The target was ubiquitin from Rhizophagus.

Target sequence: MFNILVKAHSFKTRIDVDSNDTIQQVKHKIQERHDIDVDKQDLYLGGKKLENKRTLRYYNIGQNDSIQLNQINIPGGIEIIVKNQKNNKPTILQVKSSYTIEEVKRKYEEEDGLSANCLKFIYNGKELENHRLLSDYCIKGKDIIWLVARVNGA

Starting minibinder sequence: SLFLKGRKARLDAMIDALLIQVATILQRYENANKKERKKNLKELKKVRKEFKKVRKEAKKVYKELGTGEAQDKENEESEAAIDAMIRRMRAEL

Computed backbone of the complex, before any changes:
Amino acid sequence: MFNILVKAHSFKTRIDVDSNDTIQQVKHKIQERHDIDVDKQDLYLGGKKLENKRTLRYYNIGQNDSIQLNQINIPGGIEIIVKNQKNNKPTILQVKSSYTIEEVKRKYEEEDGLSANCLKFIYNGKELENHRLLSDYCIKGKDIIWLVARVNGA
Amino acid sequence: SLFLKGRKARLDAMIDALLIQVATILQRYENANKKERKKNLKELKKVRKEFKKVRKEAKKVYKELGTGEAQDKENEESEAAIDAMIRRMRAEL
Repeated sequence: MFNILVKAHSFKTRIDVDSNDTIQQVKHKIQERHDIDVDKQDLYLGGKKLENKRTLRYYNIGQNDSIQLNQINIPGGIEIIVKNQKNNKPTILQVKSSYTIEEVKRKYEEEDGLSANCLKFIYNGKELENHRLLSDYCIKGKDIIWLVARVNGA
Repeated sequence: SLFLKGRKARLDAMIDALLIQVATILQRYENANKKERKKNLKELKKVRKEFKKVRKEAKKVYKELGTGEAQDKENEESEAAIDAMIRRMRAEL
């Protein structure tokens, strides 16, 4: 029995786990503490998505290791609209207000293919900073973020 | 020269600022009544004129430096997009 740190965007918590616990069992423990449905949780170690059927031993997760919790298929999340300035084409993203701008840019890249590094997101006359949260800009559901894609040359 | 590289950086930043102004105008236009939409169209036309002026200067600097062809291609596409937006807004009004 050992203790691991679960880092979510809006909170950090420690949970008691066993090396034989599956990732699904860890998600159940998180659900009990934070009321996040198991099927709405993705857990990551160093950027690698953890599979529900695998154990903590399989990933060599031990005392004082930290894992990241991201929520997907977010009931109660928000739907935002990213419009490309050049063609006025909307892309709809399912996100949370607790996502960073960088996370939103990566979700956009997955949908459209433009590199997140080349994207400027504009809202209310401001370029959005990668480390800030959507909630820092008071961005709500159905709000439009304008996209400007720029080559950051060589 | 260092002078030309500094001028290129300032002109690229001016273009970026103008594109941010365009995005701001478009966002206001989405939720605007007809009177406000006429004001937004007038403002967009002003931004379009300034964009053309700054792009012309940037193109000269790109030519003197022997670089910036990709930036100018993007600037050209942005200019065309602004023209299309103006045409669409004019038709809606």

All structures, and the effect of every edit on binding, were computed rather than measured.

## Mutant 1: I20K and R88V

In the starting binder, I20 on helix 1 rested against target I122, while R88 on helix 3 only grazed target N88. With I20K and R88V present, the binder's predicted hold on the target loosened. No reliable bound arrangement emerged. Placing a charge against hydrophobic I122 may have been costly, but the two edits were not separated.

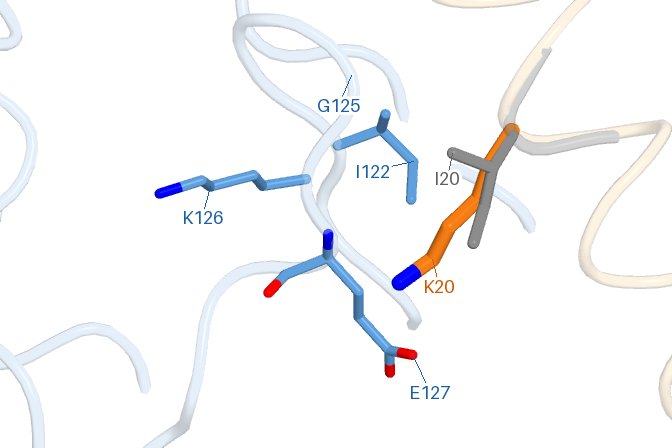
I20K, overlaid on the earlier design's pose, with the old side chain gray, the new one orange, and target I122, G125, K126 and E127 blue. Dashes in these pictures mark polar contacts in a single prediction; the text goes by what most predictions agree on, which may be fewer bonds.

## Mutant 2: A23R and Q71M

Binder A23 on helix 1 sat against target I122 and W146, and Q71 on helix 3 brushed target V151 and G153. The predicted effect of A23R with Q71M on binding was unfavorable. The binder could no longer be placed with confidence. A site that suited a methyl group probably had little room for arginine, although Q71M may have contributed.

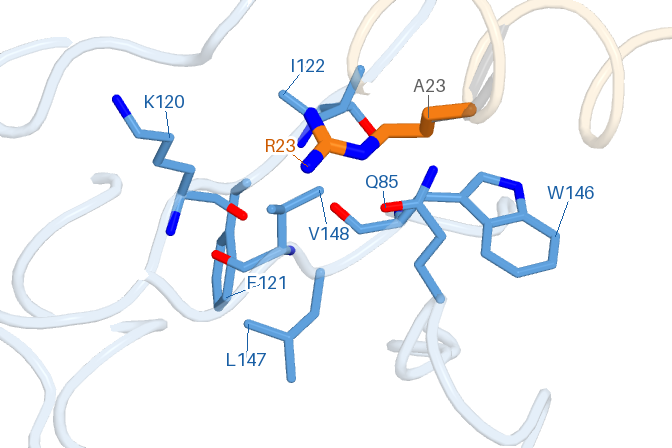
A23R, overlaid on the earlier design's pose, among target residues including Q85, I122, W146 and V148.

## Mutant 3: R88T

R88T shortened the helix 3 side chain that skimmed target N88 and removed its charge. Compared with the best design so far, computed binding was about level, and the edit was not kept. T88 made no lasting target contact, and binder Q27 lost its packing against target Y123. The arginine seemed dispensable, which cast more suspicion on I20K in mutant 1.

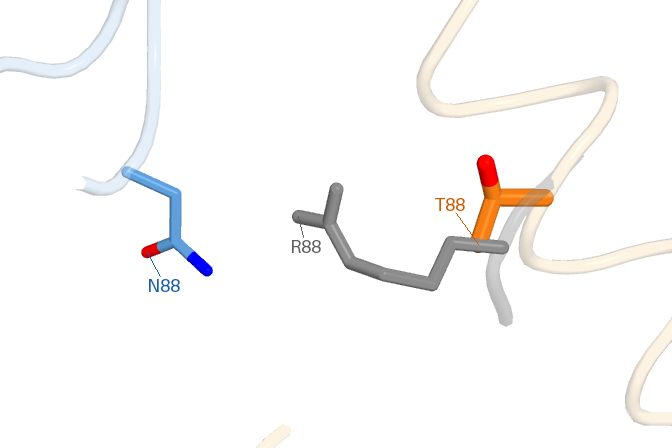
R88T beside target N88.

## Mutant 4: M85V

Binder M85 on helix 3 lay against target Q85. With M85V in place, the modelled hold stayed much the same, so methionine remained. The shorter valine scarcely reached Q85, and binder Q27 again slipped off target Y123. Close packing at position 85 apparently mattered little when the replacement was nonpolar.

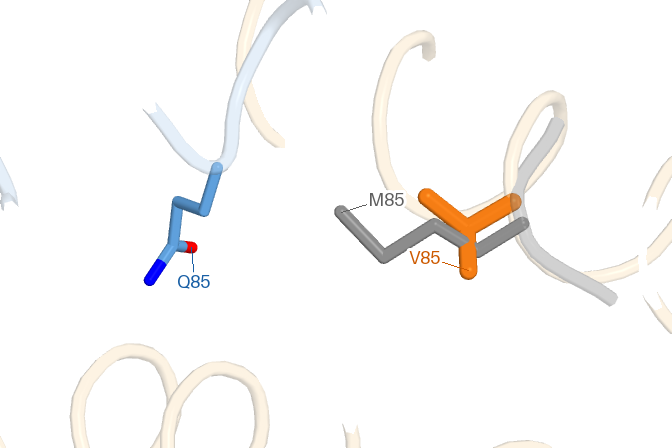
M85V beside target Q85.

## Mutant 5: E30L and Q71E

Binder E30 on helix 1 formed a salt bridge with target K83, while binder Q71 lay at the fringe of target V151 and G153. The prediction for E30L with Q71E was unfavorable for binding. It gave no trustworthy bound structure. Leucine could not pair with a lysine's charge, but its nonpolar bulk or the new charge at position 71 might equally have been responsible.

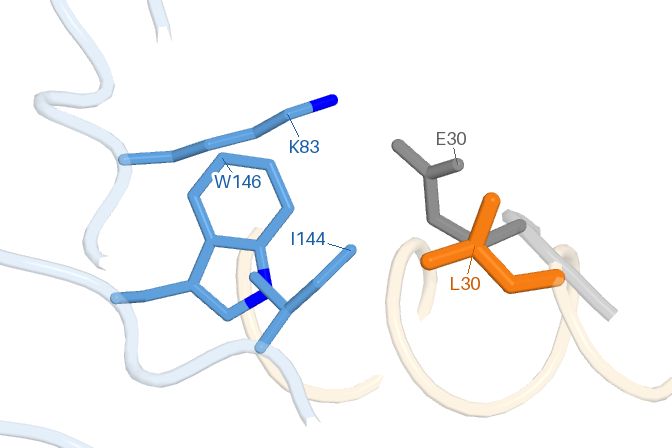
E30L near target K83, I144 and W146.

## Mutant 6: L19R and A23S

On helix 1, L19 touched target V148 and hydrogen-bonded through its backbone to target Q85, and A23 met target I122 and W146. Against the best design so far, L19R with A23S came out negative for predicted binding. The binder's placement became uncertain. Both edits put polar groups against nonpolar target side chains, so either could have spoiled the fit.

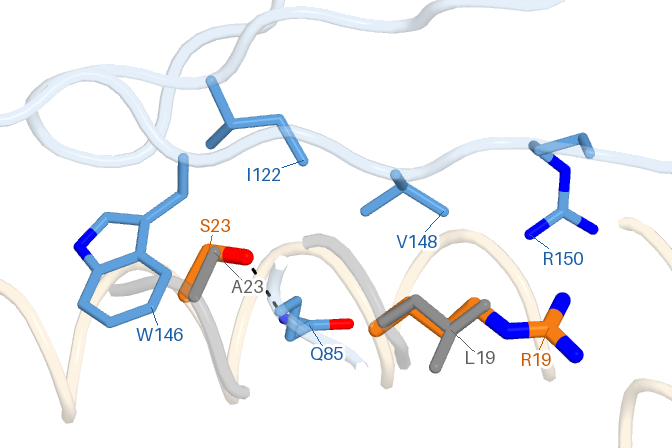
L19R and A23S with target Q85, I122, W146, V148 and R150.

## Mutant 7: E30A and S78T

E30A removed the acid that paired with target K83, and S78T enlarged a helix 3 serine in marginal contact with target K86. With both present, the predicted hold was roughly unchanged, and neither was kept. A30 had no stable contact, T78 still only grazed K86, and binder Q27 lost its packing against target Y123. The salt bridge thus looked nonessential, and its loss alone was unlikely to explain mutant 5.

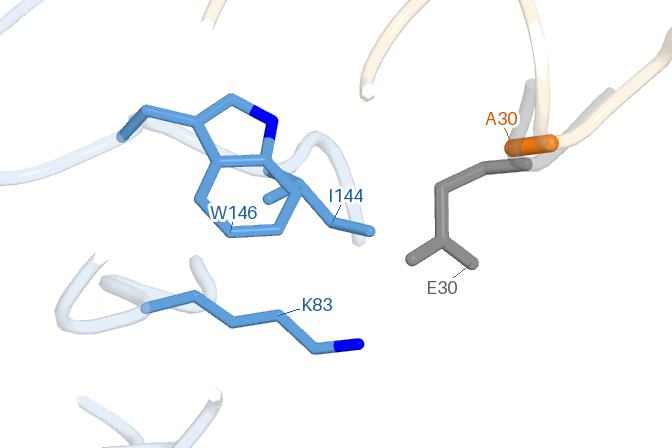
E30A near target K83, I144 and W146.

## Mutant 8: Q27L and E74D

Binder Q27 on helix 1 leaned on target Y123 and W146 and hydrogen-bonded to the backbone of target N124. On helix 3, E74 touched target V151. The computed effect of Q27L with E74D on binding was unfavorable. No dependable complex was obtained. Leucine lacks glutamine's hydrogen-bonding amide, a plausible cause, though this pair could not show which edit mattered.

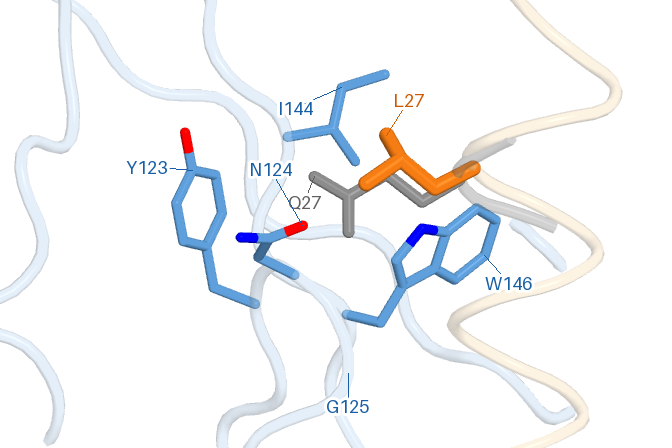
Q27L with target Y123, N124, G125, I144 and W146.

## Mutant 9: L26M

Binder L26 on helix 1 was packed against target W146. Set beside the best design so far, L26M was essentially flat for predicted binding and was not adopted. M26 met the same tryptophan, suggesting that either nonpolar side chain could cover this part of the ring.

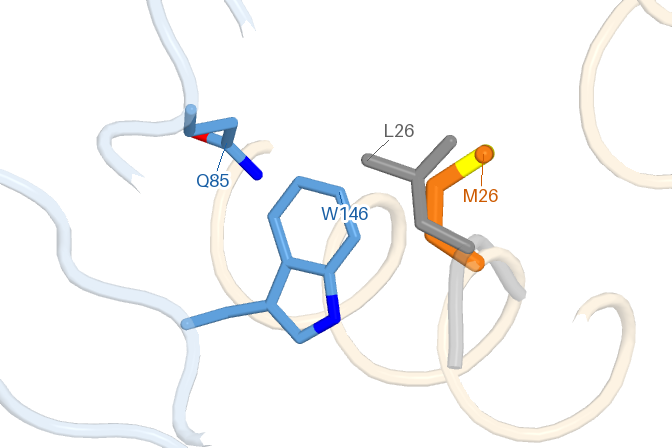
L26M beside target Q85 and W146.

## Mutant 10: I20M

I20M exchanged the helix 1 isoleucine that contacted target I122 for an unbranched nonpolar residue. With this edit present, the predicted grip weakened. The binder had no well-defined position on the target. Since this was a single edit, hydrophobicity alone appeared insufficient at position 20, where the compact, branched shape of isoleucine probably mattered.

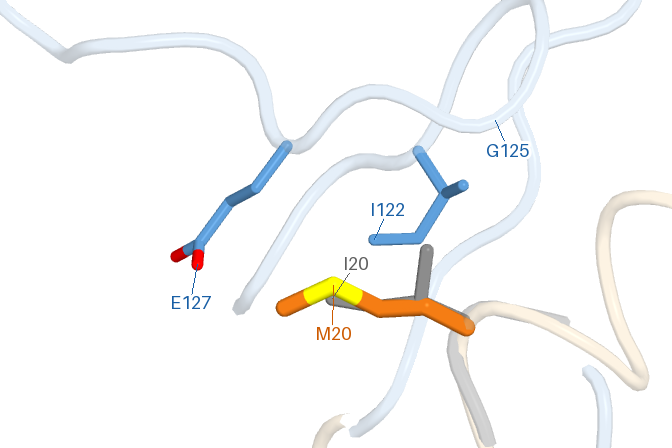
I20M near target I122, G125 and E127.

## Mutant 11: S78D

Binder S78 on helix 3 made only glancing contact with target K86. The predicted effect of S78D on binding was favorable, and this mutant replaced the starting sequence as the best design so far. D78 formed salt bridges with target K86 and R150. Elsewhere, the backbone of binder A23 gained a hydrogen bond to target Q85, and binder Q71 settled against target N152. The aspartate probably helped by linking positive charges on two separate target loops.

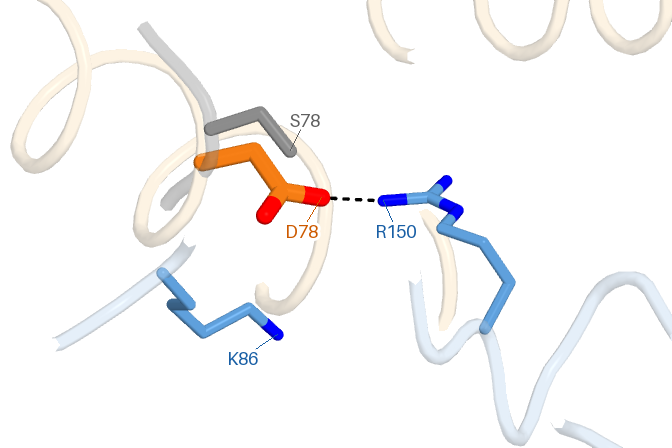
S78D with target K86 and R150.

## Mutant 12: M85E

M85E put an acid where the helix 3 methionine lay against target Q85. Relative to the best design so far, now carrying D78, the computed outcome was negative for binding. E85 only brushed target N88. The backbones of binder L19 and A23 lost their hydrogen bonds to Q85, and binder E30 came away from target W146. Because valine had been tolerated, the charge seemed a likelier cause than the loss of methionine's packing.

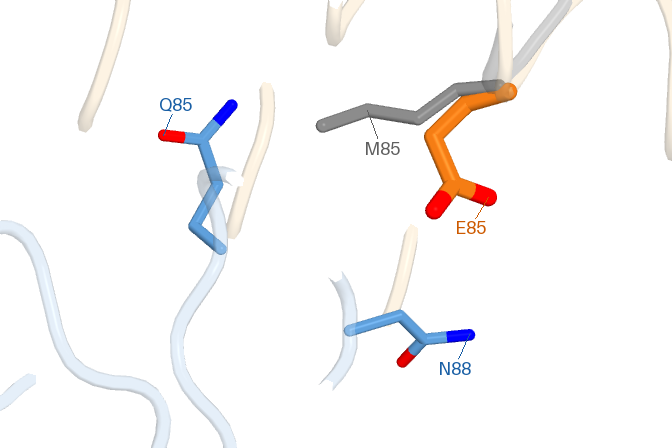
M85E near target Q85 and N88.

## Mutant 13: E74D and M89L

By now, binder E74 formed a salt bridge with target K86, touched R150, and hydrogen-bonded to the V151 and N152 backbone and the N152 side chain. Binder M89, also on helix 3, had no regular target contact. With E74D and M89L present, the predicted hold tightened, and both were carried forward.

D74 gave up the salt bridge but kept the other contacts, adding packing against N152 and a hydrogen bond to the backbone of target G153. Binder K73 and R88 gained packing against target N152 and N88, respectively. Binder D16 traded its salt bridge with target R150 for one with K120, and binder Q27 left target Y123. The shorter acid may have fitted the loop better, though L89, still without a steady contact, could have helped indirectly.

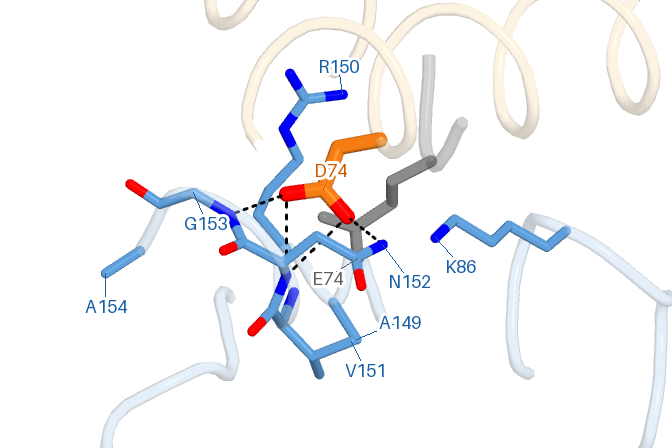
E74D with target K86 and the stretch from A149 to A154.

## Mutant 14: A80E

Binder A80 on helix 3 had no consistent contact with the target. The prediction for A80E was favorable for binding, and the edit joined the best design so far. E80 had no consistent contact either, so the contacts did not explain the gain.

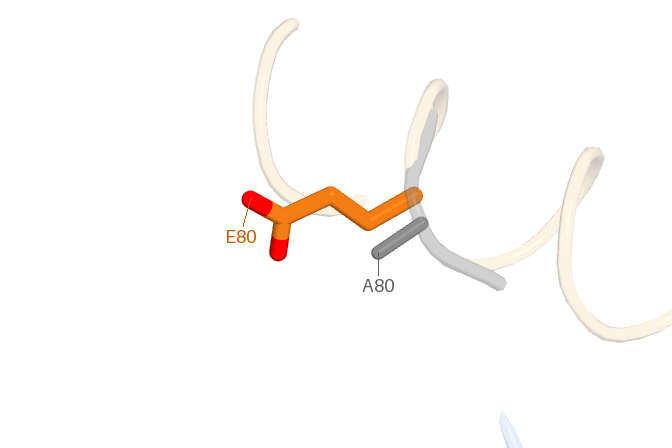
A80E, with no target residue close enough to be drawn.

## Mutant 15: D74E and N75D

On helix 3, D74 engaged the target loop from R150 to G153, and N75 hydrogen-bonded to target R150. Computed against the best design so far, D74E with N75D was negative for binding. D75 made a salt bridge with R150, but E74 lacked the G153 hydrogen bond and the N152 packing. Binder K73 and E77 also lost contacts with N152, while helix 1 both gained and lost contacts. A poorer fit to the loop may have outweighed the new charge pair.

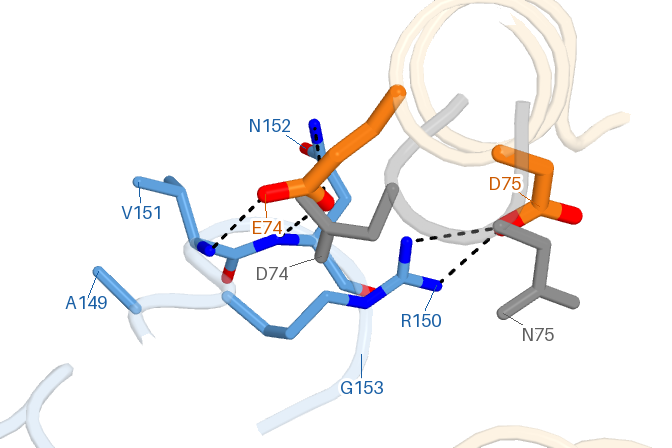
D74E and N75D beside target residues A149 to G153.

## Mutant 16: Q27L and D78E

At this stage, binder Q27 hydrogen-bonded to the backbone and side chain of target N124, and binder D78 paired with target R150. Once Q27L and D78E were present, the predicted hold loosened greatly. L27 hardly reached target W146, and E78 lay against target K86 with no salt bridge. Helix 1 also lost contacts with target Q85, G125 and R150. Removing polar anchors from both helices could explain the size of the drop. Q27L had now appeared in two unfavorable pairs, but never alone.

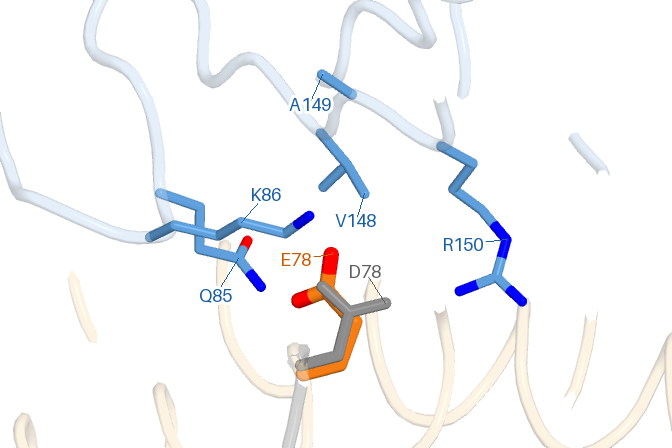
D78E among target Q85, K86, V148, A149 and R150.

## Mutant 17: D74E

D74E by itself lengthened the binder acid that held the target loop from R150 to G153. Its modelled effect on binding was unfavorable, so aspartate stayed. E74 again lacked the G153 hydrogen bond and the N152 packing. Among several shifts on helix 1, D16 lost its salt bridge with target K120, while L19 gained contacts with target Q85 and V148. With charge unchanged, the extra methylene was the likely problem, which supported a role for E74D in mutant 13.

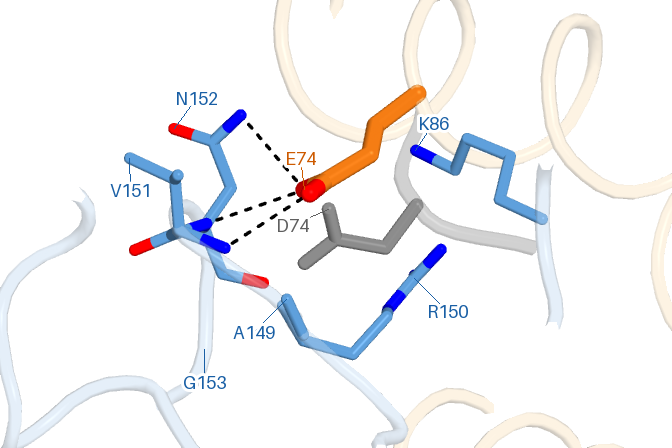
D74E with target K86 and residues A149 to G153.

## Mutant 18: Y29L and Q71E

Binder Y29 on helix 1 had no persistent target contact, and Q71 on helix 3 lightly touched target R150 and G153. Compared with the best design so far, Y29L with Q71E was positive for computed binding, and both were kept. Neither residue gained a contact. Binder Q27 exchanged its hydrogen bonds with target N124 for one with W146, the binder L19 backbone bonded to target Q85, and binder T24 left target G125. A small shift of helix 1, or attraction between E71 and R150, may have helped, but the contacts did not settle the cause.

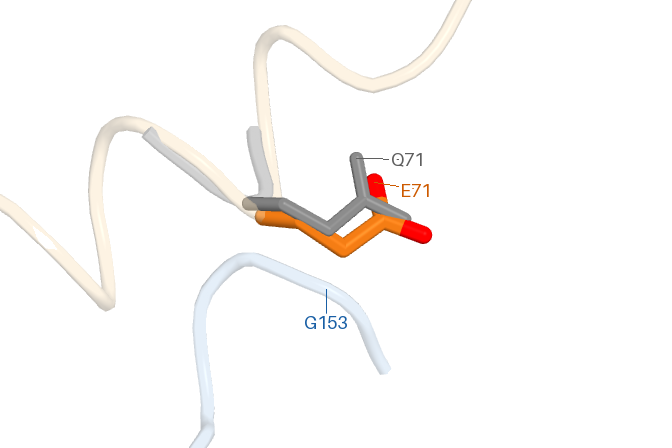
Q71E near target G153.

## The overall best design

Mutant 18 was the best overall and was predicted to bind far better than the start, with a confidently modelled interface. It carried Y29L, Q71E, E74D, S78D, A80E and M89L.

Final sequence: SLFLKGRKARLDAMIDALLIQVATILQRLENANKKERKKNLKELKKVRKEFKKVRKEAKKVYKELGTGEAEDKDNEEDEEAIDAMIRRLRAEL

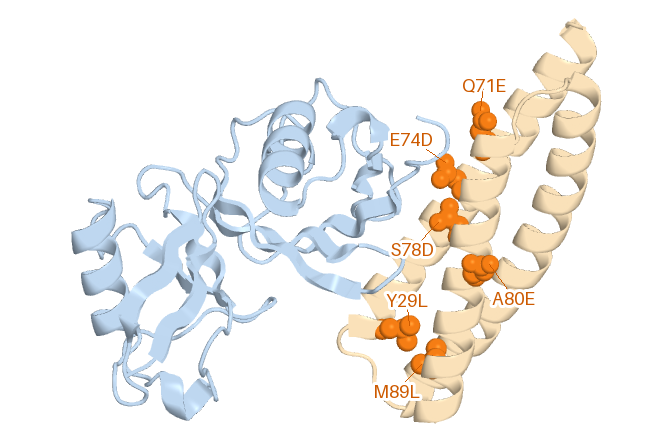
The final complex, with the target pale blue, the binder pale orange, and side chains that differ from the start as orange spheres.

## What the predictions favored

On binder helix 1, the predictions favored closely fitted nonpolar side chains against target I122, W146 and V148: leucine at 19, isoleucine at 20, a small alanine at 23, and leucine or methionine at 26. Polar residues bordered this patch, with binder D16 pairing with target K120 and binder Q27 supplying a hydrogen bond. The salt bridge from binder E30 to target K83 appeared optional.

On helix 3, they favored short acids, with aspartate at 78 between target K86 and R150, and aspartate at 74 against the target backbone from V151 to G153. Binder N75 and E77 added polar contacts, and position 85 accepted methionine or valine beside target Q85. Binder L29, E71, E80 and L89 accompanied predicted gains without clear contacts, and only E80 was tested alone.

The single edits to avoid were methionine at 20 and glutamate at 74 or 85. With less certainty, because they came in pairs, the predictions also disfavored charged or polar residues at 19, 20 and 23, leucine at 27 or 30, and glutamate at 78.